# Replacements at the interface between a minibinder and an EthD domain-containing protein

The target is an EthD domain-containing protein from Helotiales, and the binder is a minibinder of 87 residues.

Target sequence: MAPTTVTFLYPVVPVTSKPFNFEYYLATHMPWVQKSWSKFGLQKWEVMKLDPVGGYTTELIMHWESLEAFRKALEEDSVDIMADIPNFSTVSPVQIWGDVVGGN

Starting binder sequence: NGKPLSEEEAIELAKKLRYAAAFIAKLRGLELESFEYELNEKGKLIMEVELIRKGKTVSTELSSDMSPSERSAAIMAAAKKLKKLTQ

Here is the predicted structure of the unmutated complex.
Amino acid sequence: MAPTTVTFLYPVVPVTSKPFNFEYYLATHMPWVQKSWSKFGLQKWEVMKLDPVGGYTTELIMHWESLEAFRKALEEDSVDIMADIPNFSTVSPVQIWGDVVGGN
Amino acid sequence: NGKPLSEEEAIELAKKLRYAAAFIAKLRGLELESFEYELNEKGKLIMEVELIRKGKTVSTELSSDMSPSERSAAIMAAAKKLKKLTQ
Repeated sequence: MAPTTVTFLYPVVPVTSKPFNFEYYLATHMPWVQKSWSKFGLQKWEVMKLDPVGGYTTELIMHWESLEAFRKALEEDSVDIMADIPNFSTVSPVQIWGDVVGGN
Repeated sequence: NGKPLSEEEAIELAKKLRYAAAFIAKLRGLELESFEYELNEKGKLIMEVELIRKGKTVSTELSSDMSPSERSAAIMAAAKKLKKLTQ
């Protein structure tokens, strides 16, 4: 099974909306995700504050053992983790994923 | 987790779980059709969740006294059933 990345991209929001809450995300949400999902094969995660010119402010990249590993994690613990999103974002992320087909 | 909820806590939890159900449905190529909830006399939040694809629906129940794993299993089972029914 090929290693897989799963990426969540949070779009820019109107200036009148609350910005993405990095403090909560890094102090509360991501430690919870790591605790829950590491046993299913989440190997590494990175969170980036993006230059908004591209239309997004925040990116989460997750490195998984495989797509099957990510799907298993969703089966075991997904609803409550995703229910936490409104605590740090006023918009839903875009999700992209794929097998790693090259790299160093 | 089984702890009795106030009305304010139930509304907040229902909003978050509705969001999660809708998000996960879209992740699976489905849509959330309806989400109804009621706080009973014992402070237990009961939710009826209906997923839809190609005009067909599957329903499941969530509750505040389910574990996170039980809520995830309920939604994923409904999603799998609906995808099978519409493939």

Every structure and every outcome below is computed from predicted models and judged at the binding interface; none of it has been measured.

1. Would the R71→Y/S72→E/M76→E variant be preferred over the baseline, here the starting design, for engaging the target? No, the baseline is predicted to bind far better, and it stays. All three positions sit on the binder's second helix. In the baseline, R71 forms a salt bridge with the target's D80, S72 packs against D77 and its side chain hydrogen-bonds to the backbone of S78 and V79, and M76 rests on L74 and E75. With the replacements, the model can't place the binder reliably, so no new contacts can be read. A likely reason is charge: two new glutamates arrive near target acids while an arginine is lost. The three can't be separated here.

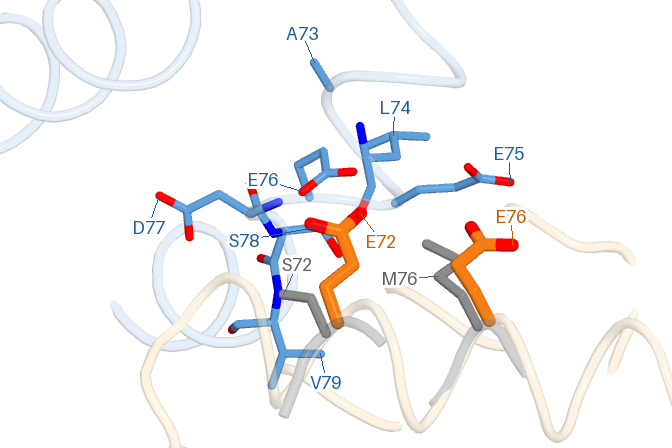
Binder replacements S72→E and M76→E near target residues L74, E75, D77, S78 and V79, laid onto the earlier design's pose, with the old side chains in gray, the new ones in orange and the target's residues in blue. Only one of the repeated predictions is pictured each time, with dashes for its possible hydrogen bonds; the discussion ignores those that don't recur across predictions.

2. Could F23→R/I24→Q/I75→T boost the binder's hold on the target? No, it is predicted to reduce binding by a large margin, so the baseline is unchanged. F23 and I24 are neighbors on the first helix, and I75 is on the second. F23 packs against the target's F8, M82, I85, P93 and Q95; I24 against S78, V79 and M82; I75 against V79. The variant has no dependable predicted pose. All three replacements are more polar than what they replace, which probably suits these largely apolar target neighbors poorly, though the step can't say which one matters most.

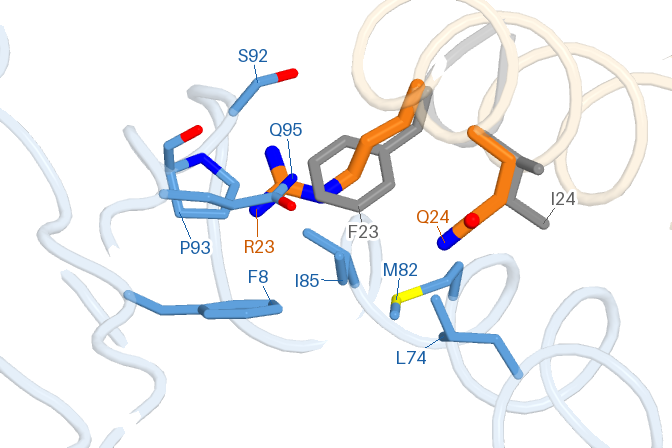
Binder replacements F23→R and I24→Q near target residues F8, M82, I85, P93 and Q95, laid onto the earlier design's pose.

3. What does K16→L/F23→N do to affinity for the target? It is predicted to lower it sharply, and the baseline stays. Both positions are on the first helix. K16 packs against the target's A83 and hydrogen-bonds to N87, while F23 covers F8, M82, I85, P93 and Q95. Once again the binder's placement is too uncertain to show what the new side chains touch. Asparagine is smaller and more polar than phenylalanine, so it probably can't replace that broad apolar contact, but the effect of K16→L remains tangled with it.

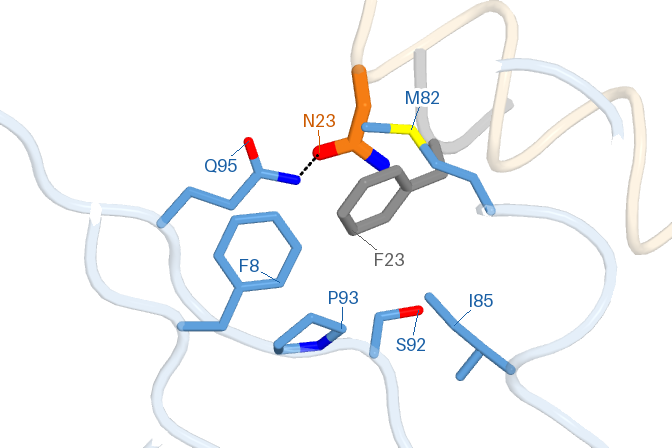
Binder replacement F23→N near target residues F8, M82, I85, S92, P93 and Q95.

4. Would the I24→V variant be preferred over the baseline for engaging the target? Yes, it is predicted to bind better, and it becomes the new baseline. V24, on the first helix, keeps the same three target neighbors that I24 had: S78, V79 and M82. The differences appear around it. Y19 now also packs against S92, the backbone of F23 hydrogen-bonds to Q95, and L27 reaches F70. In exchange, K16 loses its packing on A83 and its hydrogen bond to N87. Valine is slightly smaller and still apolar, which may let the helix settle a little differently, but the contacts don't prove that.

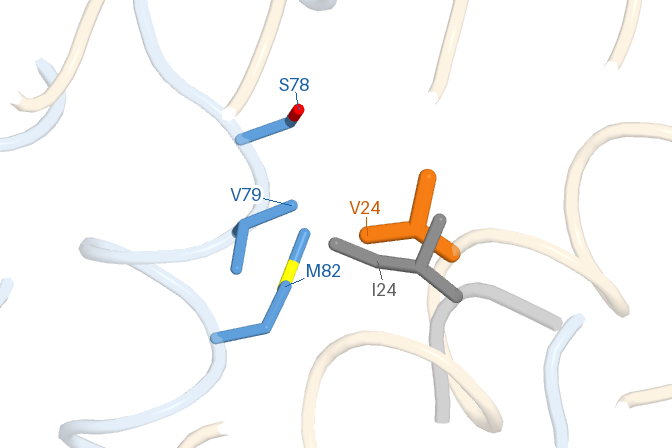
Binder replacement I24→V near target residues S78, V79 and M82.

5. Could F23→M/R28→Y boost the binder's hold on the target? No, it is predicted to reduce binding, and the baseline stays. Both positions lie on the first helix. M23 still packs against the target's M82, P93 and Q95 and keeps its backbone hydrogen bond to Q95, but it gives up F8 and I85. R28 had packed against the target's own R71, with two like charges close together; Y28 keeps the packing without the charge. Nearby, V24 loses M82, and L27's backbone hydrogen bond moves from Q95 to the target's R71. The lost apolar contacts may outweigh the relief of like charges, but the pair is tested together.

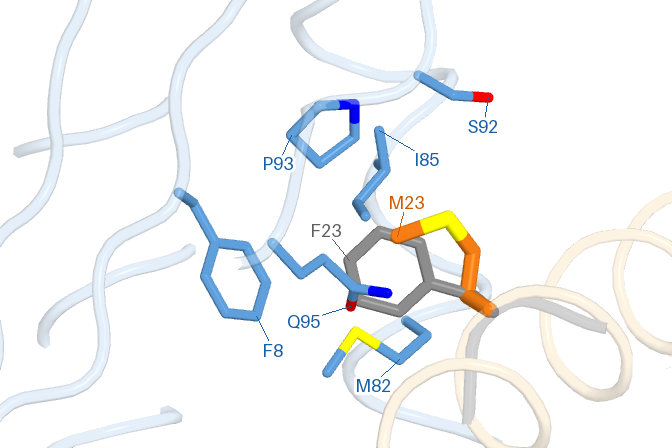
Binder replacement F23→M near target residues F8, M82, I85, S92, P93 and Q95.

6. What does Y19→F/L27→R/I75→P do to affinity for the target? It is predicted to lower it by a wide margin, so the baseline is kept. Y19 and L27 are on the first helix, I75 on the second. F19 packs against the target's I85, P86 and S92 but loses the hydrogen bond to S92. R27 keeps L74 and W97 and hydrogen-bonds to Q95, yet gives up F8 and F70. P75 has only a marginal contact with V79, where I75 packed properly. K16 regains A83 and N87, while F23 gains S92 but loses F8, I85 and its backbone hydrogen bond to Q95. A charged arginine is probably a poor substitute for leucine among these mostly apolar residues, though it shares the loss with two other replacements.

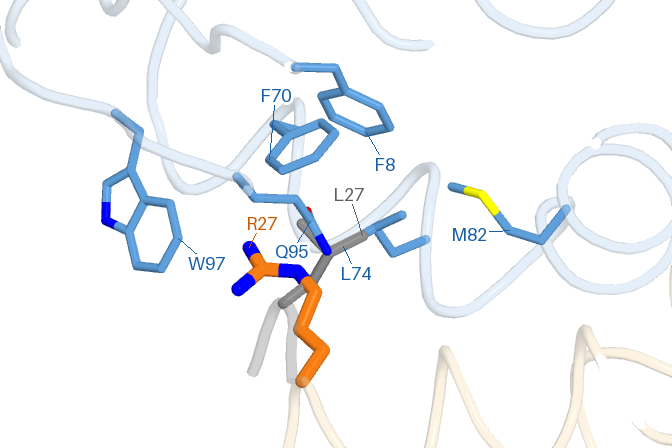
Binder replacement L27→R near target residues F8, F70, L74, M82, Q95 and W97.

7. Would the R71→E/K80→Y variant be preferred over the baseline for engaging the target? No, the baseline is predicted to bind far better, and it remains in place. Both positions are on the second helix, and each holds a salt bridge in the baseline: the binder's R71 with the target's D80, and K80 with E75. The variant yields no trustworthy pose. Charge offers a plausible reason: glutamate would set a negative group near the negative D80, and tyrosine can't form lysine's salt bridge. How much each contributes is unknown.

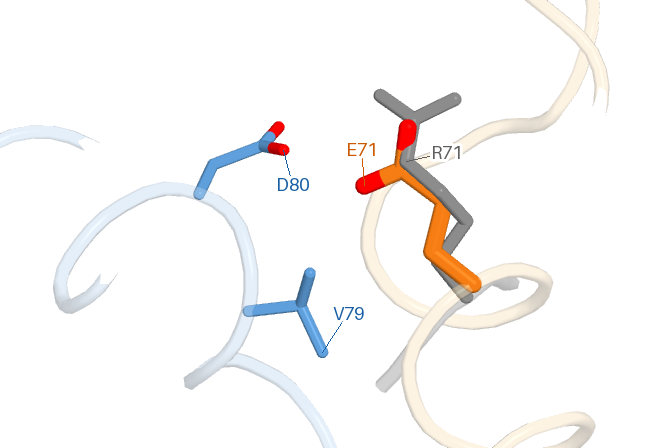
Binder replacement R71→E near target residues V79 and D80.

8. Could A20→E boost the binder's hold on the target? No, it is predicted to reduce binding severely, and the baseline stays. This is a single replacement, so the predicted loss belongs to it alone. A20 sits on the first helix, where its small side chain packs against the target's V79, M82 and A83. With glutamate there, the model no longer finds a convincing position for the binder. The new side chain is both larger and charged, and either trait could be a problem beside three apolar residues.

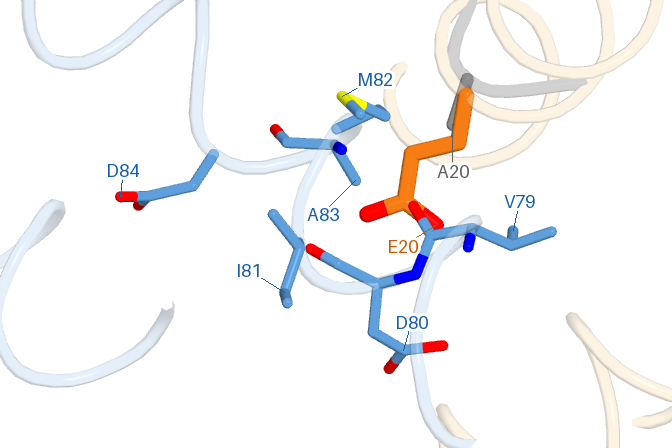
Binder replacement A20→E near target residues V79, M82 and A83, laid onto the earlier design's pose.

9. What does L27→V/K80→P do to affinity for the target? It is predicted to lower it greatly, leaving the baseline as it was. On the first helix, L27 packs against the target's F8, F70, L74, Q95 and W97, and its backbone hydrogen-bonds to Q95. On the second helix, K80 forms a salt bridge with E75. The variant's pose is too unsure to interpret. Proline carries no charge to pair with E75 and tends to disturb helices, so it is a reasonable suspect, but the shorter valine may also fill less of the L27 site.

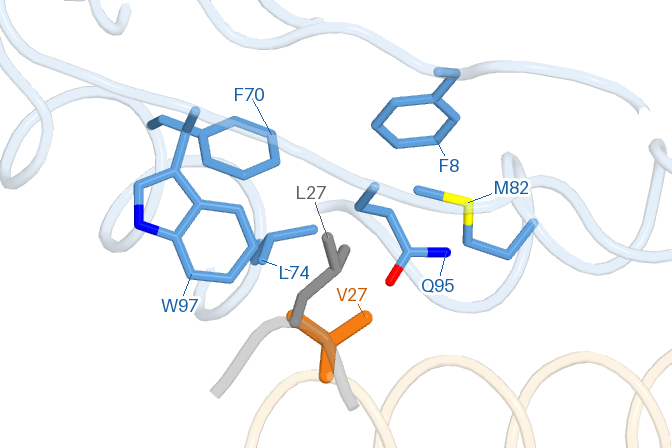
Binder replacement L27→V near target residues F8, F70, L74, Q95 and W97.

10. Would the R28→Y variant be preferred over the baseline for engaging the target? No, the baseline is predicted to bind better, and it stays. This replacement appeared earlier beside F23→M; here it is alone on the first helix. Y28 still packs against the target's R71, adds L74, and removes the like charge that R28 had placed near that arginine. K16 also regains its hydrogen bond to N87. On paper these all look like gains, so the contacts don't explain the predicted loss.

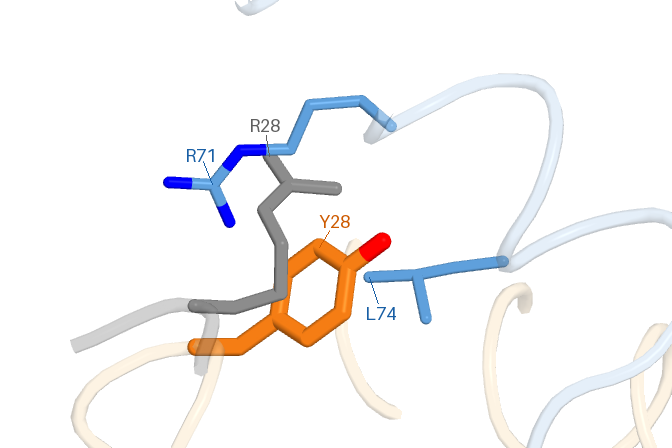
Binder replacement R28→Y near target residues R71 and L74.

11. Could F23→Y boost the binder's hold on the target? No, it is predicted to reduce binding, and the baseline is retained. On the first helix, Y23 packs against the target's M82, S92 and P93 but loses F8, I85 and Q95, along with the backbone hydrogen bond to Q95. The change spreads: V24 loses S78, and L27 loses F70 and its own backbone hydrogen bond to Q95. K16 recovers A83 and N87, which doesn't seem to make up the difference. Tyrosine is close to phenylalanine in shape but adds a polar hydroxyl, which may sit poorly at this mostly apolar site.

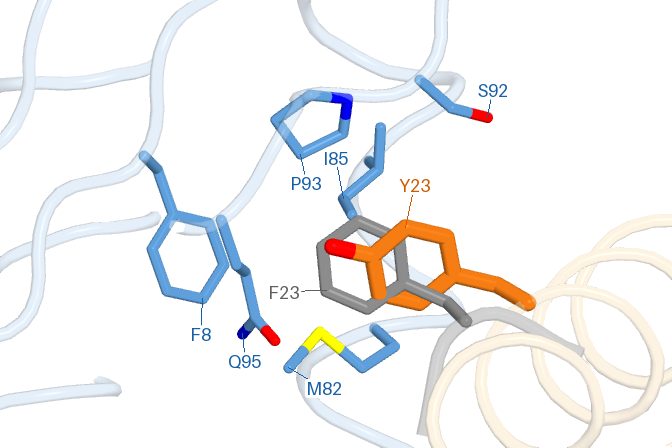
Binder replacement F23→Y near target residues F8, M82, I85, S92, P93 and Q95.

12. What does V24→F do to affinity for the target? It is predicted to lower it by a large amount, and the baseline holds. V24 packs against the target's S78, V79 and M82 from the first helix. F24 makes only glancing contact with L74, S78 and V79, and no longer meets M82. F23 and L27 both lose their backbone hydrogen bonds to Q95, and L27 also loses F70. Y19 gains M82, and K16 regains A83 and N87. Phenylalanine is much larger than valine, so the likely trouble is bulk.

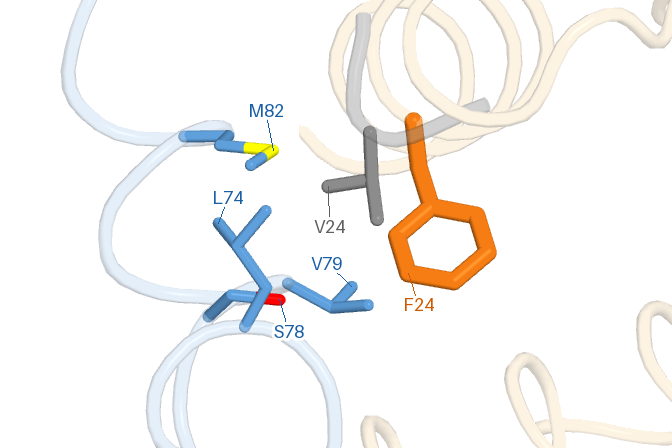
Binder replacement V24→F near target residues L74, S78, V79 and M82.

13. Would the K16→M/F23→S/P68→N variant be preferred over the baseline for engaging the target? No, the baseline is predicted to bind far better, and it is kept. K16 and F23 are on the first helix; P68 is on the second, packed against the target's D80. K16 has only a faint contact with A83 in this baseline, whereas F23 packs against F8, M82, I85, P93 and Q95. The variant gets no reliable placement. Serine is small and polar, so it probably leaves much of F23's apolar contact unfilled, but the other two replacements can't be cleared.

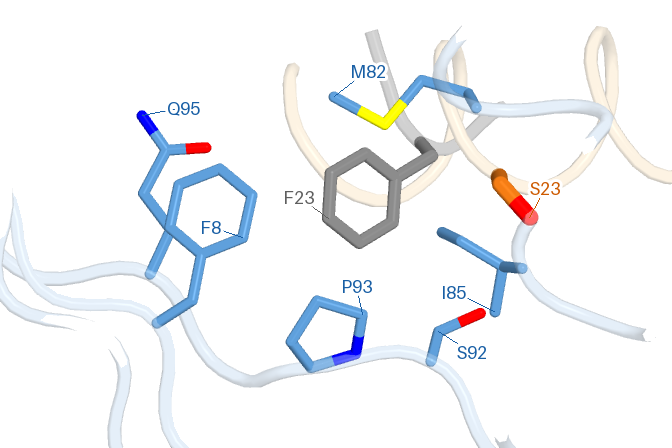
Binder replacement F23→S near target residues F8, M82, I85, S92, P93 and Q95.

14. Could A20→G/F23→M/R28→Y boost the binder's hold on the target? Yes, it is predicted to boost binding, and the variant becomes the new baseline. All three positions are on the first helix. G20 only lightly touches the target's V79, M82 and A83, where A20 had packed. M23 keeps M82, P93, Q95 and its backbone hydrogen bond to Q95, without F8 or I85. Y28 packs against the target's R71, and L27's backbone hydrogen bond moves from Q95 to that same arginine. The F23→M/R28→Y pair was predicted to be worse than this same baseline, so adding A20→G makes the difference in that setting. Glycine's small size may let the helix sit more comfortably.

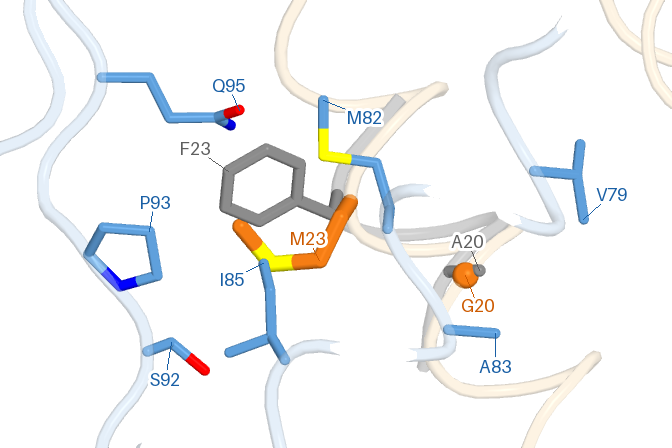
Binder replacements A20→G and F23→M near target residues V79, M82, A83, P93 and Q95.

15. What does M76→A/K83→L do to affinity for the target? It is predicted to raise it, and the variant is carried forward as the baseline. Both positions are on the second helix. M76 packs against the target's L74 and E75; A76 keeps only E75. Position 83 of the binder has no steady contact with the target before or after. Meanwhile Y28 gains L74, and the backbone of the binder's A73 hydrogen-bonds to the backbone of E75. The smaller alanine may leave Y28 room to reach L74, but the two replacements weren't tested apart.

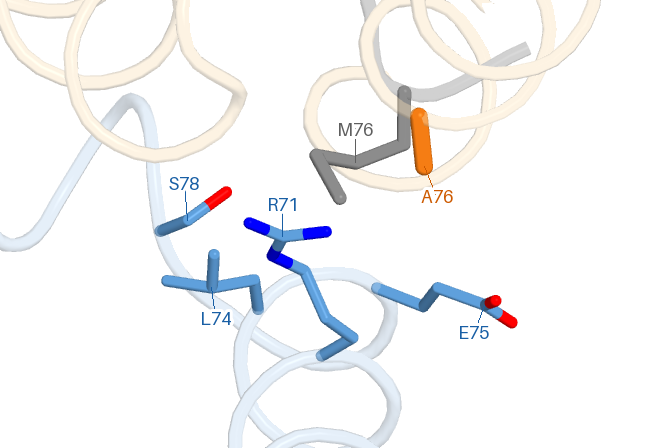
Binder replacement M76→A near target residues R71, L74, E75 and S78.

16. Would the S72→E variant be preferred over the baseline for engaging the target? No, the baseline is predicted to bind better, and it stays. S72, on the second helix, packs against the target's D77, and its side chain hydrogen-bonds to S78 and to the backbone of S78 and V79. E72 keeps all of that and adds packing on S78 and V79 and a hydrogen bond to the backbone of D80. However, it also brings a negative charge close to D80. The binder's R71 loses its salt bridge with D80, P68 loses its packing there, and S69 loses its hydrogen bond to the backbone of E76, though Y19 gains M82. Repulsion between like charges is the probable cost.

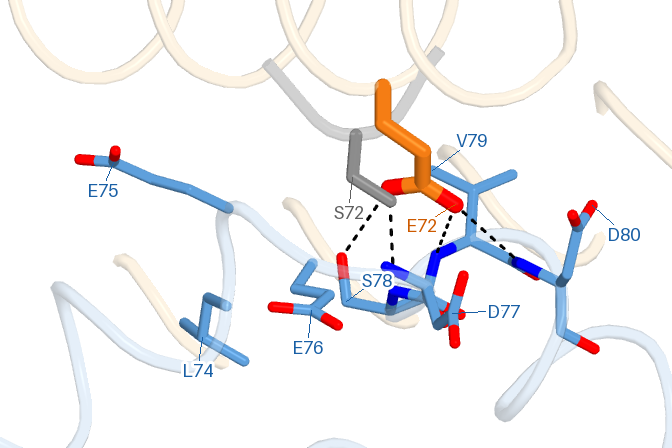
Binder replacement S72→E near target residues D77, S78, V79 and D80.

17. Could G20→F/M23→H/P68→G boost the binder's hold on the target? No, it is predicted to reduce binding heavily, and the baseline is unchanged. G20 and M23 are on the first helix, P68 on the second. G20 lightly touches the target's V79, M82 and A83; M23 packs against M82, S92, P93 and Q95 and hydrogen-bonds to Q95 through its backbone; P68 packs against D80. The variant's pose can't be trusted. Phenylalanine is far bulkier than glycine, so crowding at position 20 is a fair guess, though the blame may be shared.

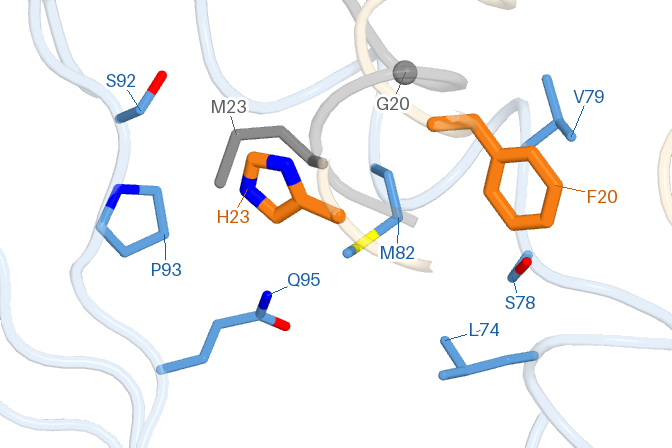
Binder replacements G20→F and M23→H near target residues V79, M82, S92, P93 and Q95.

The best design overall is therefore the one reached with M76→A/K83→L. It differs from the start by A20→G, F23→M, I24→V, R28→Y, M76→A and K83→L, and is predicted to bind far better than the starting design.

Final binder sequence: NGKPLSEEEAIELAKKLRYGAAMVAKLYGLELESFEYELNEKGKLIMEVELIRKGKTVSTELSSDMSPSERSAAIAAAAKKLLKLTQ

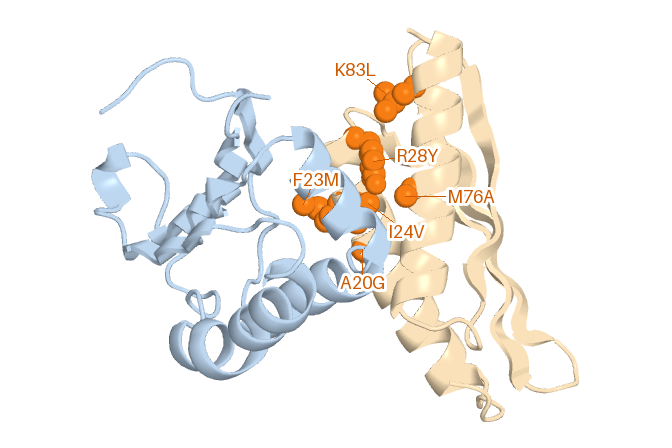
The whole final complex, with the target in pale blue, the binder in pale orange and the side chains that differ from the start as orange spheres.

What does this target want from a binder? The predictions favor a first helix that is largely apolar and closely fitted. Position 23 wants an apolar side chain against M82, P93 and Q95: phenylalanine and methionine both appear in favored designs, while tyrosine alone is predicted to be weaker, and arginine, asparagine, serine and histidine all appear in variants predicted to do far worse, always with other replacements. Position 24 favors compact, apolar valine over isoleucine, and phenylalanine looks too large. Position 20 should stay small; glutamate alone is predicted to be very costly, and glycine is predicted to help, at least beside M23 and Y28. Leucine at 27 covers F8, F70, L74 and W97, and Y19 adds packing and a hydrogen bond to S92, but their replacements were tested only in combinations. Y28 seems to depend on its surroundings: it is predicted to be unfavorable alone, yet it is part of the best design.

The second helix meets a more acidic stretch of the target. The predictions favor keeping R71 opposite D80 and K80 opposite E75, though neither was replaced alone, and avoiding added negative charge there. S72 is the clearest case, since glutamate is predicted to be worse even when tested by itself. Small alanine at 76 is acceptable and perhaps helpful, while I75 and P68 are best left in place, with the caution that their replacements never stood alone.